# Substitutions in a minibinder against an HD-GYP domain protein

The target is an HD-GYP domain-containing protein from Deinococcus radiotolerans.

Target sequence: MSSPARLADLAAPAPWRQLRRLARRAEAPSTHAEQHMDRVGHLSALIAQAYGLSAQDAQHLGQAATVHDIGKVVIPASILKKPGPLTLEEFEVIKTHCRAGANLLWGHTPLQRLAAEIALSHHERWDGQGYPYGWAGTQTPVSARIVAVADVFDALTRDRPYKRAWSRAQALREIATQAGQHFDPAVVAAFKTVLGLTLH

Starting binder sequence: MDEFIELLEILLERDNFEEKIAKRLGAKSPEDLLEKISEKISKLSDEDPIKRVLMALFQKYELENPEIFRKFEEKARKRR

Computed backbone of the complex, before any changes:
Amino acid sequence: MSSPARLADLAAPAPWRQLRRLARRAEAPSTHAEQHMDRVGHLSALIAQAYGLSAQDAQHLGQAATVHDIGKVVIPASILKKPGPLTLEEFEVIKTHCRAGANLLWGHTPLQRLAAEIALSHHERWDGQGYPYGWAGTQTPVSARIVAVADVFDALTRDRPYKRAWSRAQALREIATQAGQHFDPAVVAAFKTVLGLTLH
Amino acid sequence: MDEFIELLEILLERDNFEEKIAKRLGAKSPEDLLEKISEKISKLSDEDPIKRVLMALFQKYELENPEIFRKFEEKARKRR
């Protein structure tokens, strides 16, 4: 008897529910880790729509964004949870979560391919000074360029043990300052539209 | 799917993933564990999701135990 869903489960990486569970457990411990993933996914979907992606594509991008850091599962806890500054060697170990995540997420479905490309490249920078490959401009897929903005916005607007949250306006100004450097200017424009709707 | 899920659960272990993966693979020493993971990976196609989880487990073990990995690499070279 043919069951497409059953055959796909046998031939593909873990079902999406299991991948989301793994990604949640891979994040550093915090009272906000689960909410971080959901907020980044939600904001990424909004930015994607403002950028011009269809509602369906934006929804898929948002879902894929919720697992972007799954590769942290391979990072030693002593490095991932270190309370002080990282050495250069320790930072090189941290960078490996991009490739590890892409490897874990890779598959043949659109959602799997999207999740893998985001995991791989969400730390690339528009100016080419990111990692793991130093891709510049549109060498980085638009999905990862969108997630990069959402991820930094969430990081800036959340309280942390060592940092008080910025206002949404302060975070917007910082991200806007980085257009053409860290971030894709077109993605920043879409982000401003999203923030304009929620700030007013 | 049972093996895939079981290996994923081991990958998530913080404190004793090494013991669990060694027991699962029947490894007798840290060096034997790297050998057994490497051997299992070599028999799997790039399309097999088990291979991808094993590659992540190998990397996790390597990053936790760089000295053991160095010895494994030396042993592998001498077999040439």

Every verdict on binding here is computed from structures that are themselves predicted, and nothing is measured.

## Round 1: Glu9 to Trp, Leu11 to Ile

In the binder's first helix, Glu9 forms salt bridges with target Arg21 and Arg25, while Leu11 rests against target Val73 and Leu104. How do Trp9 and Ile11 fare?

Prediction: The pair is predicted to be severely damaging, and no reliable binding pose emerges. Lost charge pairing may contribute, but the two effects cannot be separated. The starting design remains the template, the best design so far, on which each round builds.

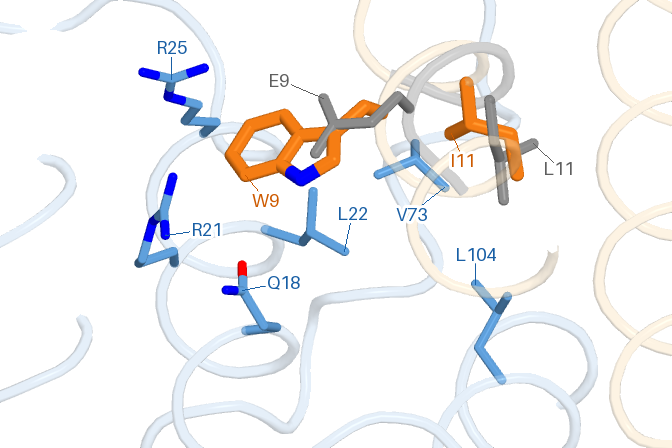
Glu9 to Trp and Leu11 to Ile near target Arg21, Arg25, Val73 and Leu104, with old side chains gray, new ones orange and target residues blue. In every panel, a dashed line is a polar contact in that particular model; the text follows the consensus of the predictions, so the two can differ.

## Round 2: Arg52 to Lys, Leu63 to Ala

In the binder's fourth helix, Arg52 hydrogen-bonds to target Asn103 and lies against Trp106, while Leu63 covers target Val74, Pro76 and Val93. What follows from substituting Lys52 and Ala63?

Prediction: The result is expected to be damaging, with the binder's placement uncertain. Lysine keeps the charge but lacks arginine's flat guanidinium group, and alanine offers little packing surface, so either could be responsible.

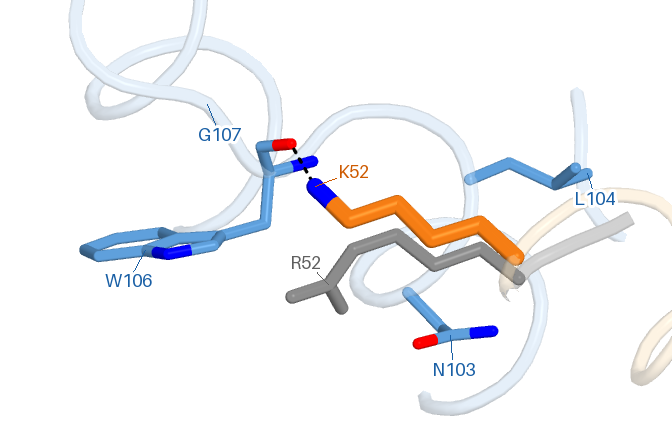
Arg52 to Lys beside target Asn103, Leu104 and Trp106.

## Round 3: Pro49 to Ile, Lys60 to Ile

In the same binder helix, Pro49 has no consistent partner, whereas Lys60 hydrogen-bonds to the backbone of target Val73 and touches Val74. What if both become isoleucine?

Prediction: This is modelled as highly damaging, and no dependable complex forms. An isoleucine side chain cannot donate lysine's hydrogen bond, though removing the proline might also alter the helix.

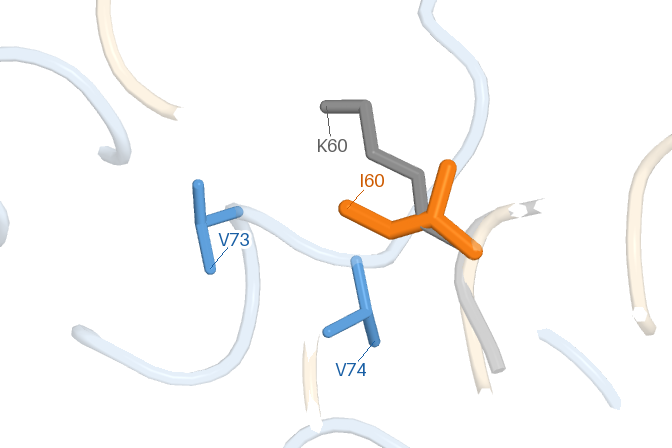
Lys60 to Ile beside target Val73 and Val74.

## Round 4: Leu63 to His

Binder Leu63 sits on the nonpolar patch of target Val74, Pro76 and Val93. How does histidine compare?

Prediction: Histidine is predicted to be advantageous and enters the template. It keeps those contacts and adds packing and a hydrogen bond with target Thr96, so its ring probably suits a greasy patch with a polar edge. Elsewhere, binder Arg14 no longer lies near the like charge of target Lys81.

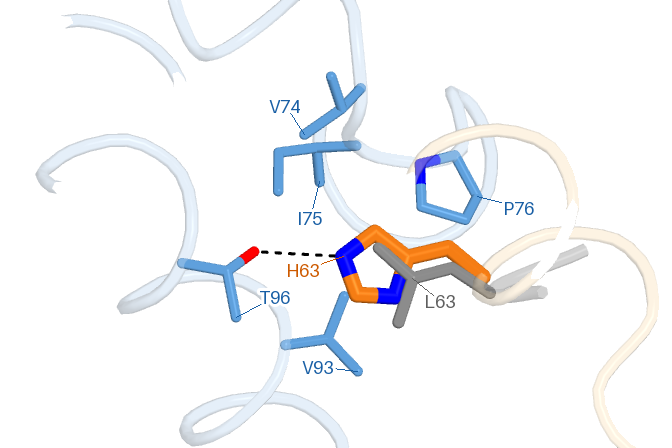
Leu63 to His among target Val74, Pro76, Val93 and Thr96.

## Round 5: Gln59 to Leu

Gln59, in the binder's fourth helix, leans on target Val74. What does leucine do here?

Prediction: The substitution is computed to be advantageous and is carried forward. Leu59 touches the same valine, and a hydrocarbon side chain plausibly matches it better than a polar amide does.

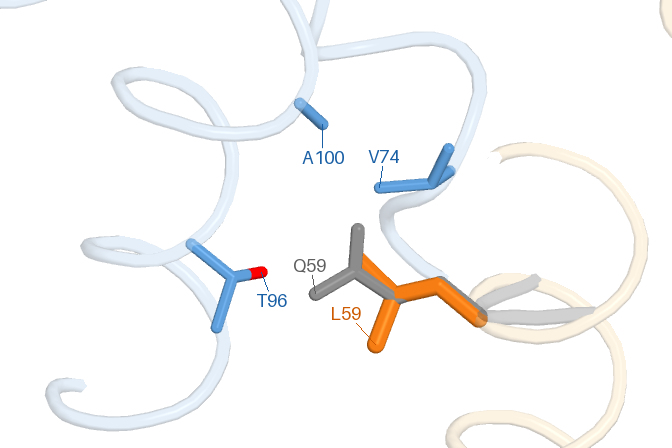
Gln59 to Leu near target Val74, Thr96 and Ala100.

## Round 6: Glu9 to Arg

Binder Glu9 now has a salt bridge with target Arg21. What happens when arginine reverses its charge?

Prediction: The reversal is predicted to be severely damaging. The binder adopts another pose, where Arg9 finds no lasting contact. Repulsion from the target's Arg21 and Arg25 is a likely cause.

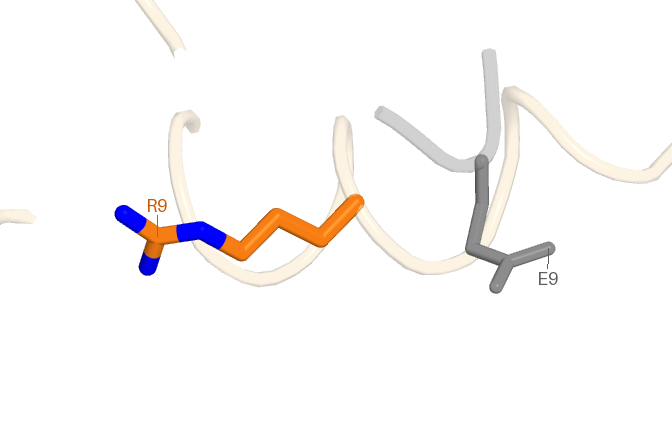
Glu9 to Arg, with the old binder overlaid on the new pose and no target residue near enough to draw.

## Round 7: Arg14 to Met, Arg52 to Tyr

Arg14, in a binder loop, just grazes target Ile75. Binder Arg52 has a backbone hydrogen bond with target Asn103 and lies against it and Trp106. How do Met14 and Tyr52 perform?

Prediction: Together they are expected to be very damaging, leaving no trustworthy pose. Both remove a positive charge, and this round alone cannot apportion the loss.

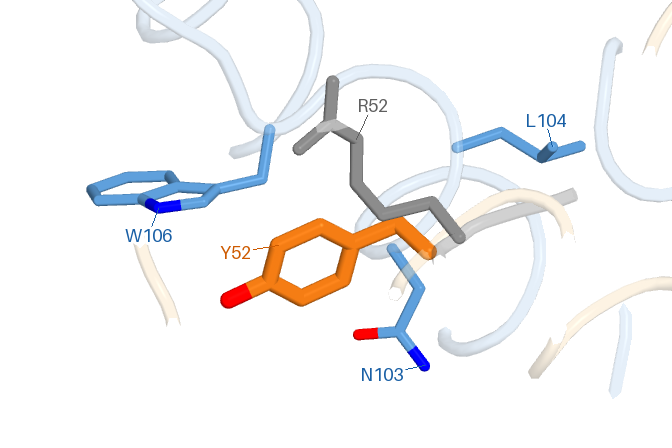
Arg52 to Tyr near target Asn103, Leu104 and Trp106.

## Round 8: Arg52 to Glu, His63 to Ala

Binder Arg52 meets target Asn103 and Trp106, and binder His63 spans the target patch from Val74 to Thr96. What is the effect of Glu52 with Ala63?

Prediction: A strongly damaging effect is predicted, and the binder cannot be placed with confidence. The substitutions probably weaken two separate attachment points along one helix.

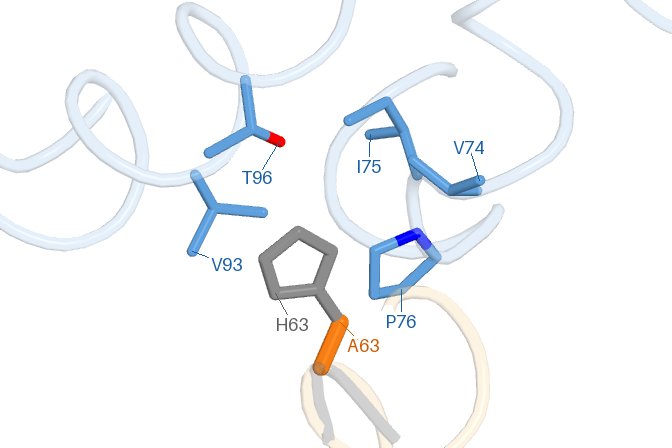
His63 to Ala, overlaid on the earlier pose, near target Val74, Pro76, Val93 and Thr96.

## Round 9: Arg52 to Tyr, Leu59 to Gln

Binder Arg52 contacts target Asn103 and Trp106, while binder Leu59 touches target Val74. What if Tyr52 accompanies a return to Gln59?

Prediction: The combination is modelled as damaging. Both residues keep their packing partners, but the backbone hydrogen bond with target Asn103 disappears, as does packing between binder Glu47 and target His108. Undoing round 5 probably explains some of the decline, so tyrosine's own cost is unclear.

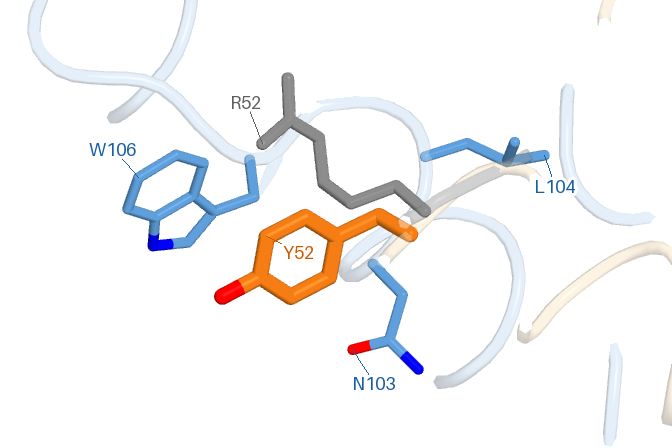
Arg52 to Tyr alongside target Asn103, Leu104 and Trp106.

## Round 10: Arg14 to Met

Binder Arg14 makes only glancing contact with target Ile75. How does methionine fare as the sole substitution?

Prediction: It is predicted to be severely damaging. The pose changes and Met14 has no regular partner. The old contact does not explain so large a loss, but this substitution could account for much of round 7.

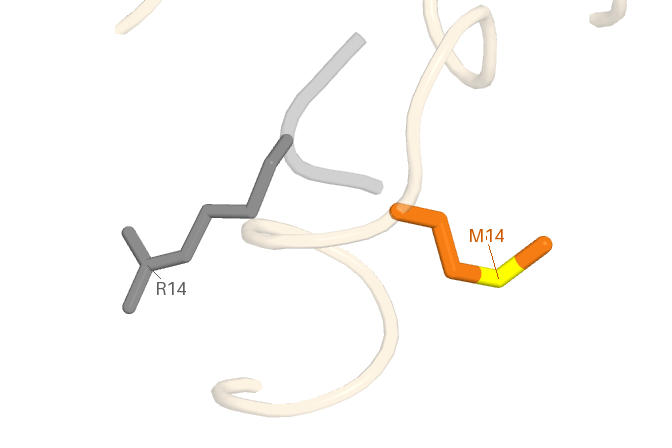
Arg14 to Met, with the old binder overlaid on the new pose and no target residue within drawing range.

## Round 11: Glu47 to Asp

Glu47, in a binder loop, touches and hydrogen-bonds to target His108. What comes of shortening it to aspartate?

Prediction: Aspartate is predicted to be tolerated, with essentially no change, and the template keeps Glu47. Asp47 retains the hydrogen bond and rests on target Trp106, suggesting that either acid can serve.

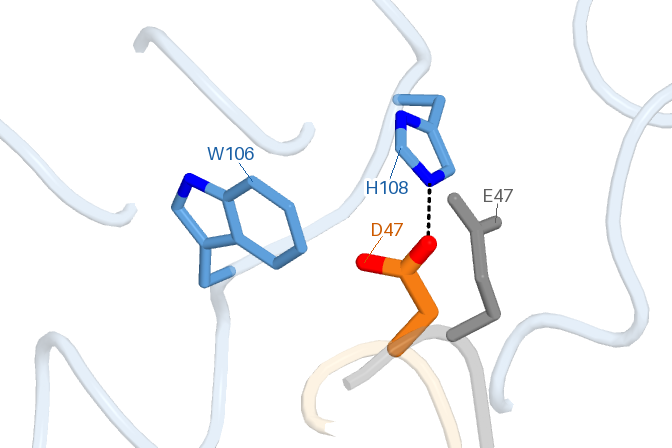
Glu47 to Asp beside target Trp106 and His108.

## Round 12: Arg52 to Leu

Binder Arg52 combines a backbone hydrogen bond to target Asn103 with packing against Asn103 and Trp106. How does leucine compare?

Prediction: On its own, leucine is computed to be highly damaging, with no convincing pose. Hydrophobic bulk appears insufficient here, and arginine's reach and polar tip probably matter.

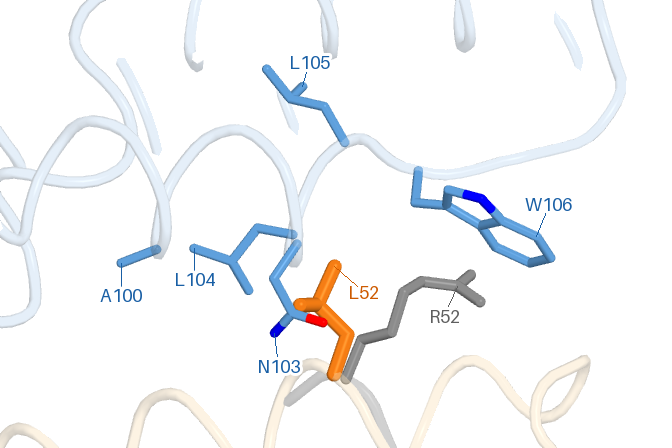
Arg52 to Leu, overlaid on the earlier pose, near target Asn103, Leu104 and Trp106.

## Round 13: Glu9 to Met, Arg52 to Phe

Binder Glu9 pairs with target Arg21, and binder Arg52 with target Asn103 and Trp106. What do Met9 and Phe52 bring?

Prediction: They are expected to be severely damaging, and the binding geometry is unresolved. Each trades a charge for a nonpolar group, plausibly costing polar interactions at both sites.

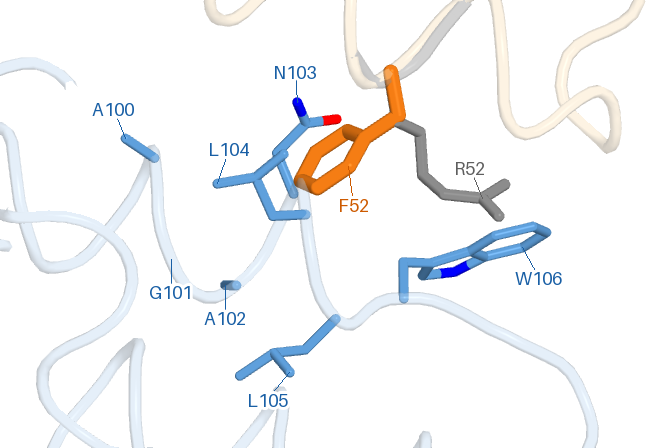
Arg52 to Phe, overlaid on the earlier pose, near target Ala100, Asn103 and Trp106.

## Round 14: His63 to Ile, Glu64 to Phe

Binder His63 hydrogen-bonds to target Thr96 and covers Val74, Pro76 and Val93, while its neighbor Glu64 touches target Pro76. How do Ile63 and Phe64 fare?

Prediction: The pair is predicted to be tolerated, about level with the template, which stays unchanged. Ile63 meets target Val74, Pro76 and Thr96 without the hydrogen bond, and Phe64 lies on Pro76. Binder Arg14 gains a hydrogen bond to the target's Lys72 backbone, and binder Leu59 moves from target Val74 to Ala100. Gains and losses may cancel.

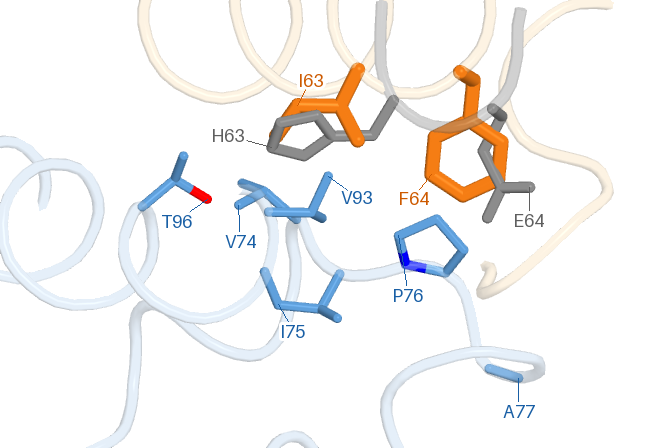
His63 to Ile and Glu64 to Phe near target Val74, Pro76, Val93 and Thr96.

## Round 15: Glu47 to Arg, Glu64 to Lys

Binder Glu47 engages target His108, and binder Glu64 rests against target Pro76. What happens with the positively charged Arg47 and Lys64?

Prediction: The modelled effect is damaging. In an altered pose, Arg47 only brushes target Gly52 and Lys64 has no stable contact. Losing the His108 hydrogen bond or shifting the overall charge could be responsible.

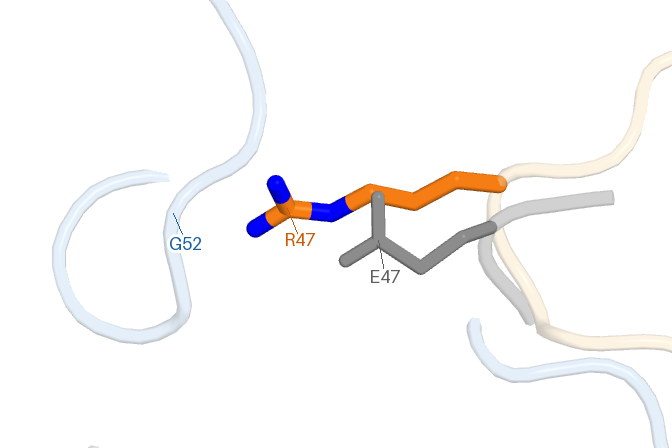
Glu47 to Arg near target Gly52, with the old binder overlaid on the new pose.

## Round 16: Ile5 to Glu, Leu12 to Glu

In the template's first helix, Ile5 lacks a consistent contact, while Leu12 lies against target Leu22 and Arg25. What does glutamate at both positions do?

Prediction: The pair is predicted to be advantageous, and both join the template. Each forms a salt bridge with target Arg21. Glu5 also hydrogen-bonds to target Gln18, and Glu12 keeps leucine's packing partners. Added negative charge likely complements this basic surface, though neither substitution is tested alone.

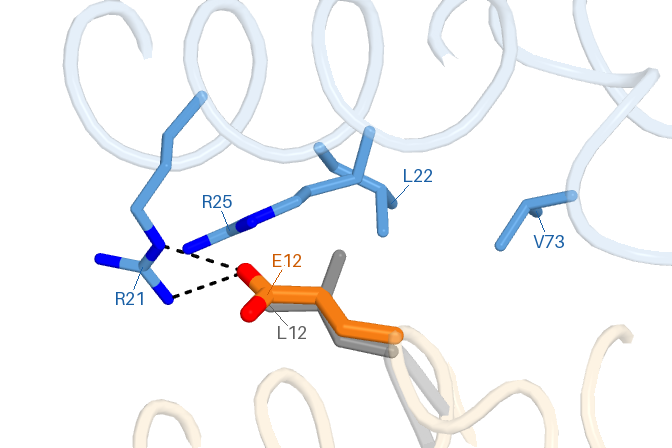
Leu12 to Glu among target Arg21, Leu22, Arg25 and Val73.

## Round 17: Glu13 to Asp, Met55 to Glu

Binder loop residue Glu13 has no regular partner, and Met55 in the fourth helix touches target Asn103. How do Asp13 and Glu55 compare?

Prediction: An advantageous result is computed, and both are carried forward. Glu55 hydrogen-bonds to target Asn103, while Asp13 remains unengaged. Binder Glu12 gains a salt bridge with target Arg25, Arg14 a hydrogen bond to the target's Lys72 backbone, and Lys60 packing against target Val73. Binder Arg52 loses its backbone hydrogen bond with Asn103. The benefit may be spread across these adjustments.

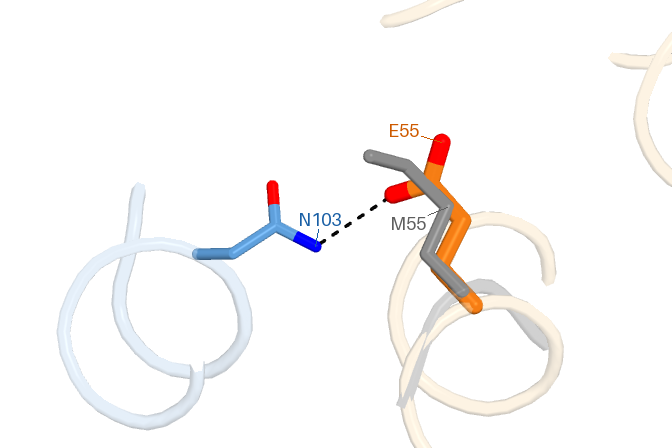
Met55 to Glu beside target Asn103.

## Round 18: Glu5 to Lys, Ala56 to Ser

Binder Glu5 touches and hydrogen-bonds to target Gln18, and Ala56 in the fourth helix sits against target Leu104. What follows from Lys5 and Ser56?

Prediction: This pair is predicted to be damaging and is not kept. Both retain their packing partners, but the Gln18 hydrogen bond goes. Binder Phe4 and Leu8 also lose contact with Gln18, and Glu47 stops packing against target His108, although Leu11 reaches target Leu104 and Arg52 regains its backbone bond. A positive charge near the target's arginines, or a hydroxyl against leucine, may be unfavorable.

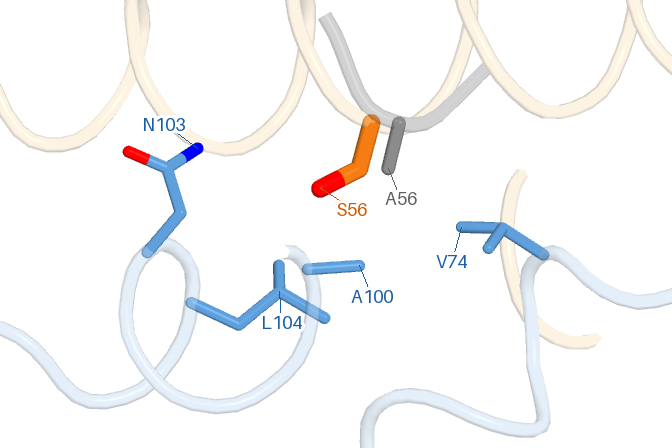
Ala56 to Ser near target Val74, Ala100, Asn103 and Leu104.

## The final design and what this target wants

The best design is the template from round 17, predicted to bind far better than the start. It carries Ile5 to Glu, Leu12 to Glu, Glu13 to Asp, Met55 to Glu, Gln59 to Leu and Leu63 to His.

Final binder sequence: MDEFEELLEILEDRDNFEEKIAKRLGAKSPEDLLEKISEKISKLSDEDPIKRVLEALFLKYEHENPEIFRKFEEKARKRR

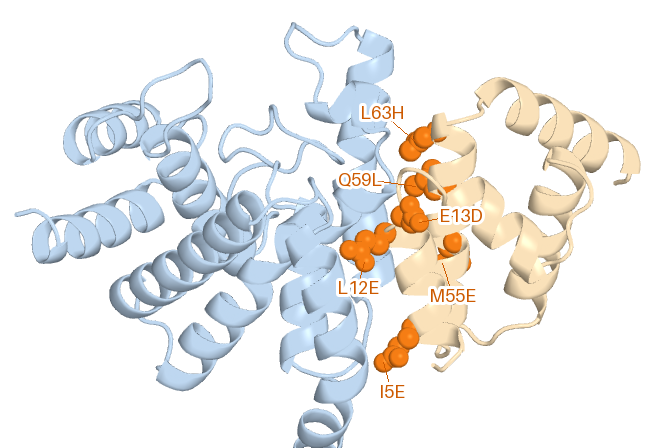
The final complex, with the target pale blue, the binder pale orange and side chains that differ from the start as orange spheres.

Along the binder's first helix, the predictions favor acids facing target Gln18, Arg21 and Arg25. In the confidently modelled final interface, Glu5 bonds to Gln18 and Glu12 pairs with Arg25, while binder Phe4, Leu8 and Leu11 supply nonpolar packing. Earlier rounds support keeping Glu9, although it has no steady contact in the final model. They also support Arg14, which ends up hydrogen-bonding to the target backbone at Ala26, Lys72 and Ile75.

Around target Val73, Val74 and Pro76, the predictions favor nonpolar Leu59, Lys60 with its bond to the backbone, and His63, which also reaches target Thr96. That last hydrogen bond seems dispensable when Ile63 and Phe64 come together. Around target Asn103, Leu104, Trp106 and His108, the favored arrangement has Arg52, a hydrogen-bonding Glu55, a small Ala56 and either acid at position 47.

The clearest things to avoid are arginine at binder position 9, methionine at 14 and leucine at 52, each predicted to be severely damaging alone. Evidence from paired substitutions, which is less certain, also argues against other replacements of Arg52, isoleucine at 60, alanine at 63 and positive charges at 5, 47 and 64.